A minibinder against a Eubacteriales Rho guanine nucleotide exchange factor

The starting design is a 93-residue minibinder that lays three helices and part of its sheet against a Rho guanine nucleotide exchange factor from Eubacteriales. All structures and binding effects here are computed predictions, not measurements.

Target: MTKEVMVTIAGLQAIGEDSEDQDAIELVHIGEYYKKNGNHYILFDEMMEGMAEPVRNIIKIKDRGLEIRKRGPVAAHMIFEEGSSRQSIYQVPYGSFQVETSTTSVRVAEDEQGLEVLITYQLAVNGRHCADCDIRVFVQSREEFCLD

Starting design: SNVLRIRVRVRSRRRGRRRVRENVRAMIRAVLARLRDLGDDVDRVVVTLEDEDGDTEEYTFPASFFLSLLPLKENGADEEALVNVYFGLFLPR

Predicted starting complex, target first:
Amino acid sequence: MTKEVMVTIAGLQAIGEDSEDQDAIELVHIGEYYKKNGNHYILFDEMMEGMAEPVRNIIKIKDRGLEIRKRGPVAAHMIFEEGSSRQSIYQVPYGSFQVETSTTSVRVAEDEQGLEVLITYQLAVNGRHCADCDIRVFVQSREEFCLD
Amino acid sequence: SNVLRIRVRVRSRRRGRRRVRENVRAMIRAVLARLRDLGDDVDRVVVTLEDEDGDTEEYTFPASFFLSLLPLKENGADEEALVNVYFGLFLPR
């Protein structure tokens, strides 16, 4: 894994991407990769429509867990650990939510193609169930054609 | 167990970040307009998206998903801000 990486986050089920067409929306980011003490760290900026500043993301990947920390106009610390429920405050410019992720499965695989994480979880907002979610995070070396 | 059923006309259900955002905006607008009048009596929202070709898709959401957006709107969030929350936090099926 090189320091510069591509980060693909898939499994956001938005309107217009239904089961008959099978494709989830993929969010692709350019980021930086670090490995420390067996944990994977990915840093990337997220530009959101209508915001003047980026949301800065840190993803930490463990054997059976994933954490996302957001800082900027959106602030959050979402924790996905297999078999546990975790709560955090999701802050946006116009308010905040108490979010809860009840994670049933985290699968982490690393090979020559990259690092893949599959997460199955339930999302609750302000104490009420809102969504059953599956997400895929895929991290791969940014391959550039070099003229060395 | 009350169900709100809404049909929303969209230009296209095709892929593309901009088109998907427009469809989500239309859905949020239509649903929140109806939920404000109905309040907490609604348990589920069923949205039928119909495109220009007449093709439809149906999605079911817990009403709580949309009810959590109303306080933001009252605090001044425009539709784009609500769409950002949808993609940033809510991943309905």
């Amino acid at each position: 894994m090189t320091k510069e990486v591509m980060v693909t986050i898939a499994g956001l089920q938005a309107i217009g991407e239904d089961s008959e067409d099978q494709d989830a929306i993929e969010l692709v980011h350019i980021g930086e990769y670090y490995k420390k003490n067996g944990n994977h760290y990915i840093l990337f900026d997220e530009m959101m429509e209508g915001m003047a500043e980026p949301v800065r993301n840190i993803i930490k990947i463990k054997d059976r867990g994933l954490e996302i920390r957001k800082r900027g106009p959106v602030a959050a610390h979402m924790i996905f650990e297999e078999g546990s429920s975790r709560q955090s405050i999701y802050q946006v410019p116009y308010g905040s939510f108490q979010v809860e992720t009840s994670t049933t499965s985290v699968r982490v695989a690393e090979d020559e193609q990259g690092l893949e994480v599959l997460i199955t979880y339930q999302l609750a907002v302000n104490g009420r169930h809102c969504a059953d979610c599956d997400i895929r995070v895929f991290v791969q070396s940014r391959e550039e054609f070099c003229l060395d | 167990s009350n169900v709100l059923r809404i049909r929303v006309r969209v230009r296209s259900r095709r892929r593309g970040r901009r088109r998907v955002r427009e469809n989500v905006r239309a859905m949020i607008r239509a649903v929140l307009a109806r939920l404000r009048d109905l309040g907490d009596d609604v348990d589920r929202v069923v949205v039928t998206l119909e495109d220009e070709d007449g093709d439809t898709e149906e999605y079911t959401f817990p009403a709580s998903f949309f009810l959590s957006l109303l306080p933001l709107k009252e605090n001044g969030a425009d539709e784009e801000a609500l769409v950002n929350v949808y993609f940033g936090l809510f991943l309905p099926r």

The binder's first helix meets target Ile15, Ile25 and Leu27, while its third strand runs past target Ile15, Asp18 and Cys130. Its second and third helices cover the target's Tyr90, Val92, Tyr94 and Phe97. Each round mutates the template, meaning the best design so far.

1. The first round combines p.Leu72Met, p.Gly76Ser and p.Ala77Gln. Leu72 rests on target Val92, Tyr94, Gly95 and Phe97, Gly76 grazes Tyr94, and Ala77 sits against it. Applied together, these mutations yield a far looser predicted binder. No reliable pose emerges. Crowding around target Tyr94 is plausible, but no single change can be blamed.

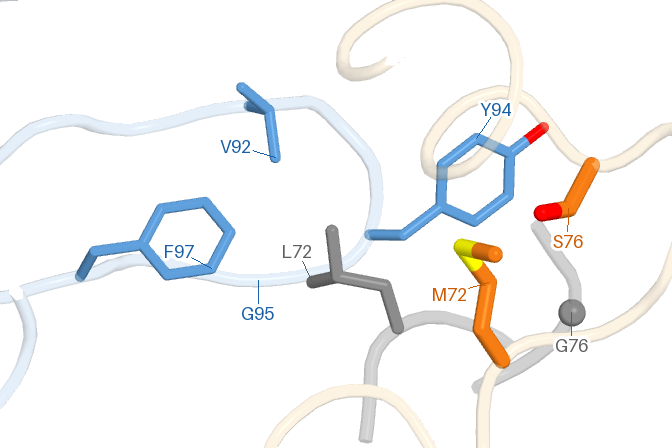
Mutations p.Leu72Met and p.Gly76Ser laid onto the template's pose near target Val92, Tyr94, Gly95 and Phe97, with old side chains gray, new ones orange and target residues blue. Dashes in these pictures mark polar contacts in a single prediction; the text follows the consensus of the predictions, so the two can differ.

2. Next come p.Val24Ile, p.Asp41Pro and p.Gly88Ala. Val24 contacts target Ile15, Asp41 has no steady partner, and Gly88 brushes target Tyr90. With these mutations, the complex is predicted to form less readily. Ala88 now leans on Tyr90, but Ile24 and the binder's Met27 and Leu49 all lose target Ile15. That loss may matter, though the mutations cannot be separated.

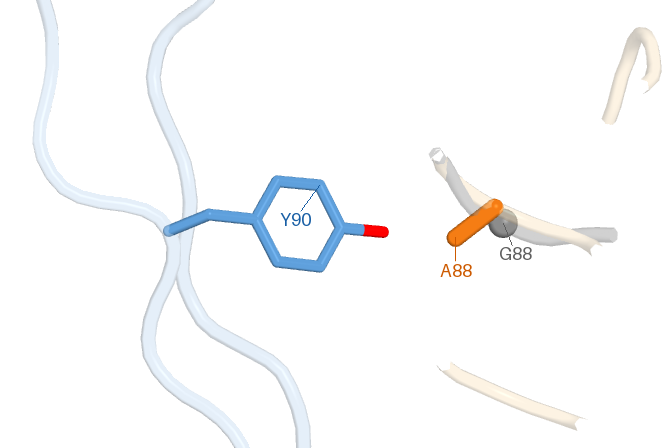
Mutation p.Gly88Ala beside target Tyr90.

3. The mutation p.Leu89Tyr replaces a third-helix leucine that lies against target Tyr90. Predicted affinity decreases. The tyrosine reaches target Phe97, Leu123 and Val125 instead, while binder Leu49 and Glu57 lose target Ile15 and Asp18, respectively. The larger, more polar ring probably fits this hydrophobic site less well.

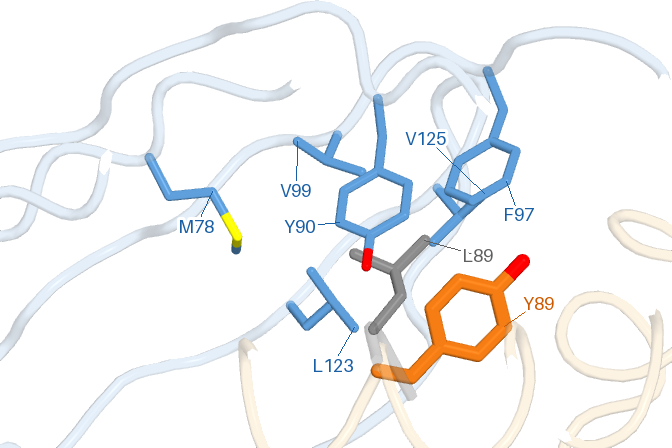
Mutation p.Leu89Tyr among target Met78, Tyr90, Phe97, Val99, Leu123 and Val125.

4. This round makes p.Arg15His, p.Glu80His and p.Phe87Tyr. Arg15 has no steady contact, and Phe87 touches target Ala14. Glu80 lies against the like-charged target Glu49 and hydrogen-bonds to the backbone of target Gly50. Modelled binding is on par with the template, which is retained. His15 and Tyr87 only skim target Asp23 and Ile25, respectively. His80 stays on Glu49 without the charge clash or the hydrogen bond, so gains and losses may cancel.

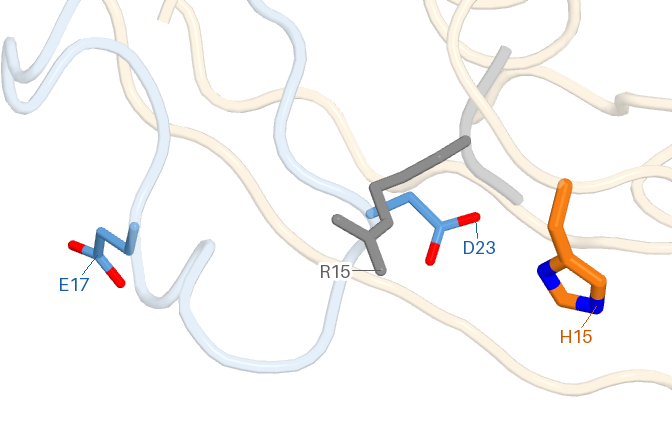
Mutation p.Arg15His near target Glu17 and Asp23.

5. Here the set is p.Arg15Gln, p.Gly76Asn and p.Glu80Leu, at the free arginine, the glycine beside target Tyr94 and the glutamate beside target Glu49. The result is a much looser predicted binder, with no trustworthy pose. This round and the first both replace Gly76, so the loop may need glycine's backbone freedom, but neither isolates it.

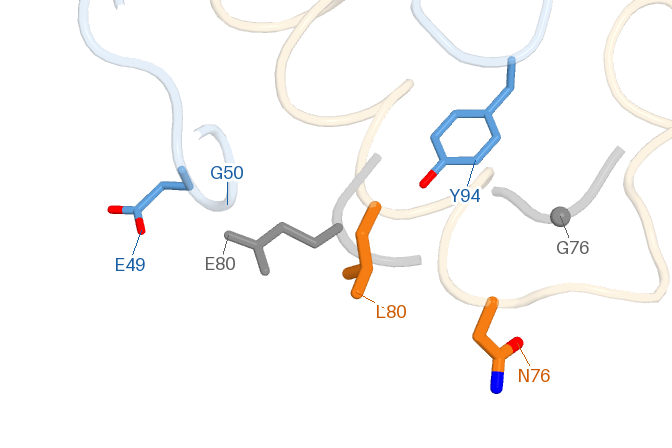
Mutations p.Glu80Leu and p.Gly76Asn laid onto the template's pose near target Glu49, Gly50 and Tyr94.

6. The single mutation p.Leu72Lys alters the leucine nestled among target Val92, Tyr94, Gly95 and Phe97. The complex is expected to form far less readily, and no dependable pose remains. A charged amine probably suits this nonpolar patch poorly. Since the methionine-bearing variant also fares badly, leucine's branched shape may count too.

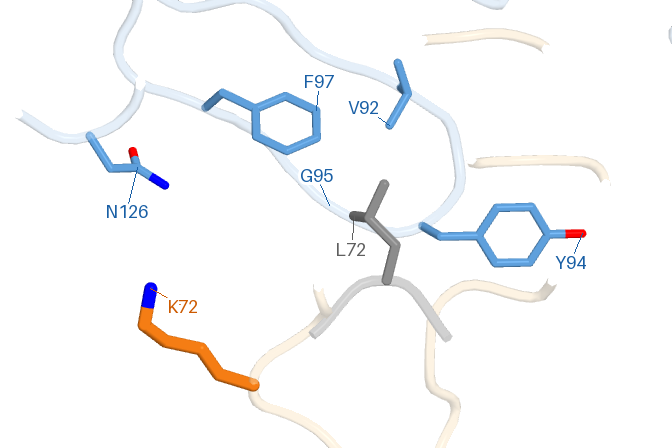
Mutation p.Leu72Lys laid onto the template's pose near target Val92, Tyr94, Gly95, Phe97 and Asn126.

7. In the third strand, p.Phe61Leu replaces a ring that contacts target Ile15. Predicted affinity increases, and this variant becomes the template. Leu61 merely brushes target Cys130, but the pose shifts. Binder Asp43 forms a salt bridge with target Arg128, and binder Arg17 reaches target Ile25. Binder Leu49 leaves target Ile15, and Glu58 replaces Glu57 near target Asp18. The benefit seems to come from reseating the binder.

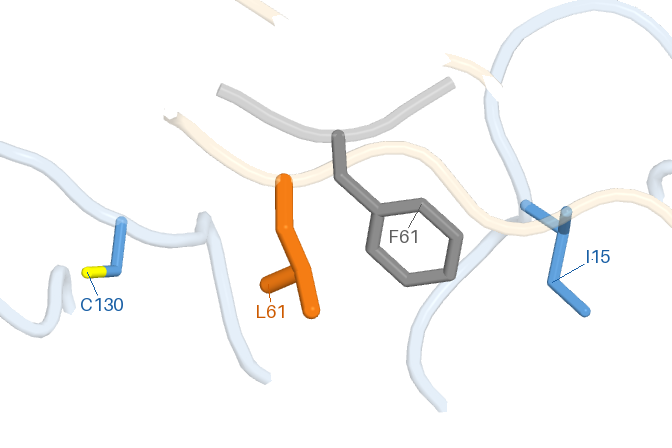
Mutation p.Phe61Leu with target Ile15 and Cys130.

8. The mutation p.Asn75Lys changes a second-helix residue that lies on target Tyr94 and hydrogen-bonds to its backbone. Computed binding is better than the template's, so the lysine is carried forward. It keeps the Tyr94 contact without the hydrogen bond. The pose shifts again, taking binder Glu58 away from target Asp18 and loosening binder Ser68 and Ala81. Relief of that acidic pairing may help, as may lysine's long chain against the ring.

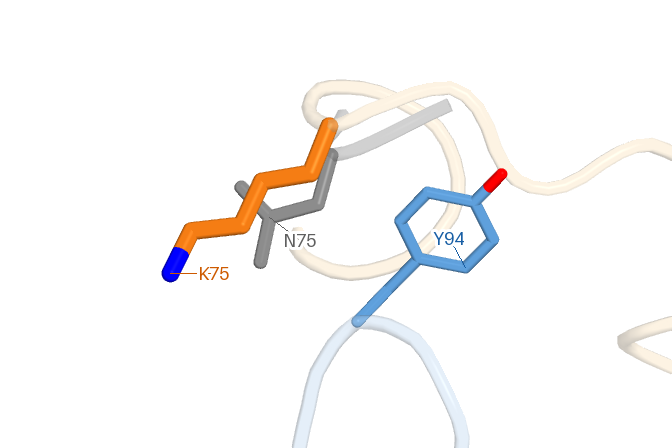
Mutation p.Asn75Lys beside target Tyr94.

9. With p.Ser68Gly, the binder gives up a side chain that only grazes target Phe97 and Asn126. This yields a predicted binder equivalent to the template, so the serine stays. Gly68 still skims Phe97, and binder Leu89 picks up target Val125. The serine apparently contributes little.

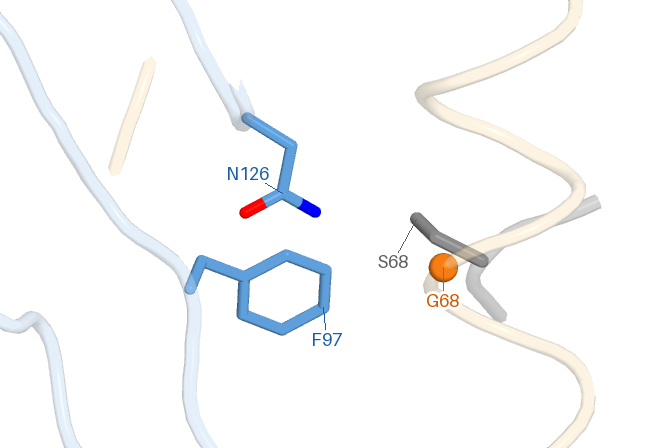
Mutation p.Ser68Gly near target Phe97 and Asn126.

10. This round brings p.Arg17Tyr, p.Phe87Leu and p.Arg93Phe. Arg17 rests on target Leu27, Phe87 now has no steady partner, and the terminal Arg93 lightly touches target Ile9 and Ile68. The complex is predicted to form more readily, and all three mutations enter the template. Tyr17 keeps Leu27, and Leu87 remains free. Phe93 settles among target Ile9, Leu66, Ile68, Phe80, Ile119, Ile135 and Val137. Binder Phe65 also gains target Val125 and Cys130, and binder Leu91 gains Leu27. Burying a ring in that hydrophobic pocket is an appealing explanation, but this round cannot assign credit.

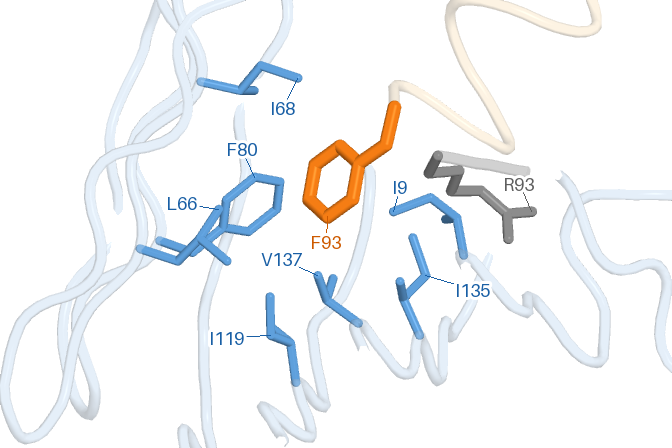
Mutation p.Arg93Phe, with the earlier binder laid onto the variant's pose, among target Ile9, Leu66, Ile68, Phe80, Ile119, Ile135 and Val137.

11. The mutation p.Glu80Asp shortens the acid near target Glu49. Affinity is expected to stay put, and the template stands. Asp80 touches Glu49 and keeps the same charge, so the repulsion presumably persists.

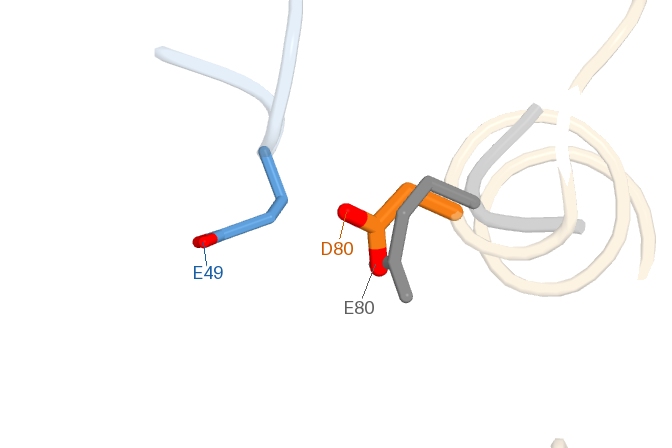
Mutation p.Glu80Asp beside target Glu49.

12. With p.Leu89Lys, the leucine on target Tyr90 changes again. Modelled binding is far worse than the template's, and no convincing pose is found. Burying a charge here is probably costly. Taken with the tyrosine result, this suggests the site prefers a moderately sized nonpolar group.

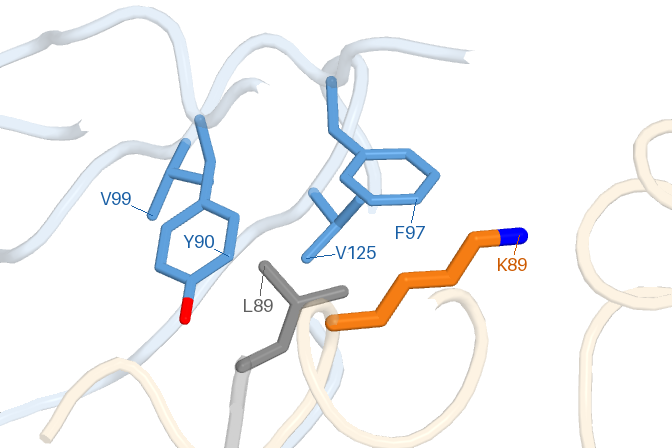
Mutation p.Leu89Lys near target Tyr90, Phe97, Val99 and Val125.

13. The mutation p.Phe93Gln replaces the ring in the pocket around target Ile9, Ile68 and Ile135. It yields a binder predicted to match the template, which keeps Phe93. Gln93 lies against target Leu27 and Glu46, taking over from binder Pro92 a backbone hydrogen bond to target Lys70. Binder Leu91 moves from Leu27 to target Gly11. The tail seems to have a comparable alternative arrangement, so filling the pocket may not explain the gain in round 10.

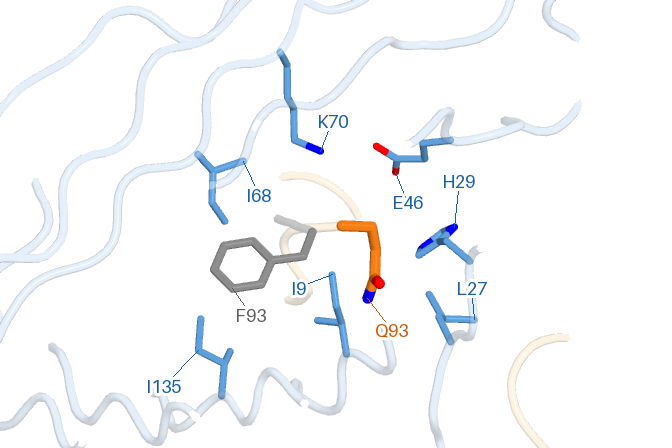
Mutation p.Phe93Gln with target Ile9, Leu27, His29, Glu46, Ile68, Lys70 and Ile135.

14. Also in the tail, p.Leu91Tyr replaces a leucine that touches target Leu27. The complex is predicted to form about as readily, and the template is unchanged. Tyr91 lies along target Gly11, Gln13 and Ile25, while binder Phe93 adds target Ile59. One surface appears to be traded for another of similar worth.

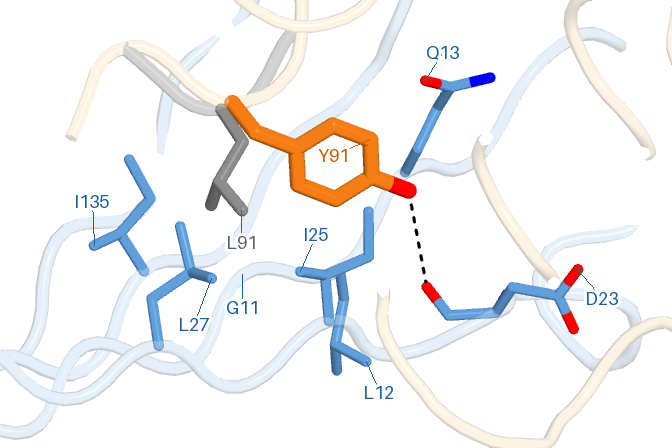
Mutation p.Leu91Tyr near target Gly11, Leu12, Gln13, Asp23, Ile25, Leu27 and Ile135.

15. The mutation p.Leu69Val shortens a second-helix side chain resting on target Phe97. Computed affinity decreases. Val69 makes no steady contact, probably because it cannot reach the ring. Binder Leu72 gains target Val92 and Gly95, and binder Arg21 forms a salt bridge with target Glu49, but these do not compensate.

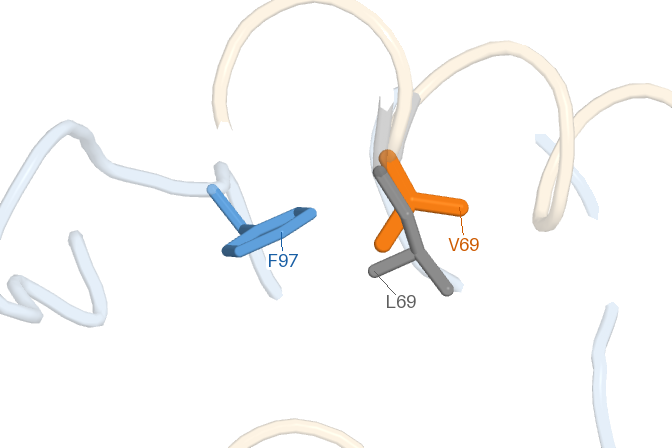
Mutation p.Leu69Val beside target Phe97.

16. With p.Asn84Tyr, the change falls on a third-helix asparagine that contacts target Met48 and hydrogen-bonds to the backbone of target Glu49. Predicted binding is far worse than the template's. Tyr84 touches Met48 and target Val74 but loses the hydrogen bond. Binder Arg21 leaves Glu49, binder Pro92 loses its bond to target Lys70, and binder Leu91 gains target Ile9 and Ile135. The bulky ring likely removes a polar anchor and unsettles its surroundings.

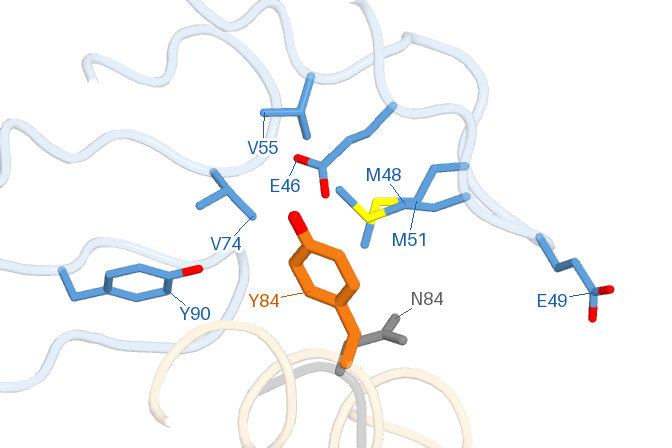
Mutation p.Asn84Tyr among target Glu46, Met48, Glu49, Met51, Val55, Val74 and Tyr90.

17. This round combines p.Glu80Asp, p.Ala81Leu and p.Phe93Gln. Glu80 sits near target Glu49, Ala81 has no steady contact, and Phe93 fills the hydrophobic pocket. Together they yield a predicted binder equivalent to the template, which is retained. Asp80 and Gln93 behave as they do singly, and Leu81 reaches target Pro93 and Tyr94 without evident benefit.

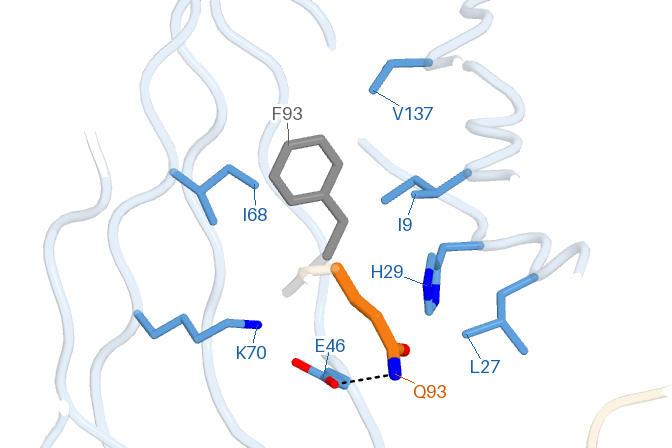
Mutation p.Phe93Gln with target Ile9, Leu27, His29, Glu46, Ile68, Lys70 and Val137.

The best design is the template from round 10, carrying p.Arg17Tyr, p.Phe61Leu, p.Asn75Lys, p.Phe87Leu and p.Arg93Phe. It is predicted to bind far better than the starting design, with a confidently modelled interface.

Final design: SNVLRIRVRVRSRRRGYRRVRENVRAMIRAVLARLRDLGDDVDRVVVTLEDEDGDTEEYTLPASFFLSLLPLKEKGADEEALVNVYLGLFLPF

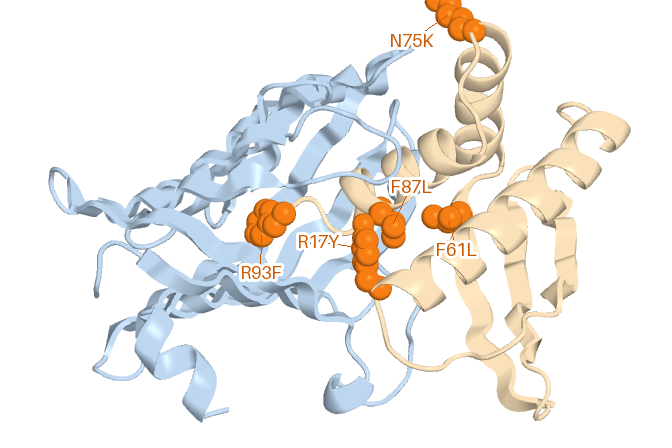
The whole final complex, with the target pale blue, the binder pale orange and side chains that differ from the start as orange spheres.

Against this target, the predictions favor leucines at binder positions 69, 72 and 89, covering target Phe97, Tyr94 and Tyr90, and an asparagine at 84 bonded to the backbone of target Glu49. They prefer leucine to phenylalanine at 61 and lysine to asparagine at 75. They also favor Tyr17, Leu87 and Phe93 as a set, although glutamine serves about as well at 93. Binder positions 68, 80 and 91 tolerate some change. The mutations to avoid are lysine at 72 or 89, tyrosine at 84 or 89, and a shortened side chain at 69, with replacement of Gly76 a less certain risk.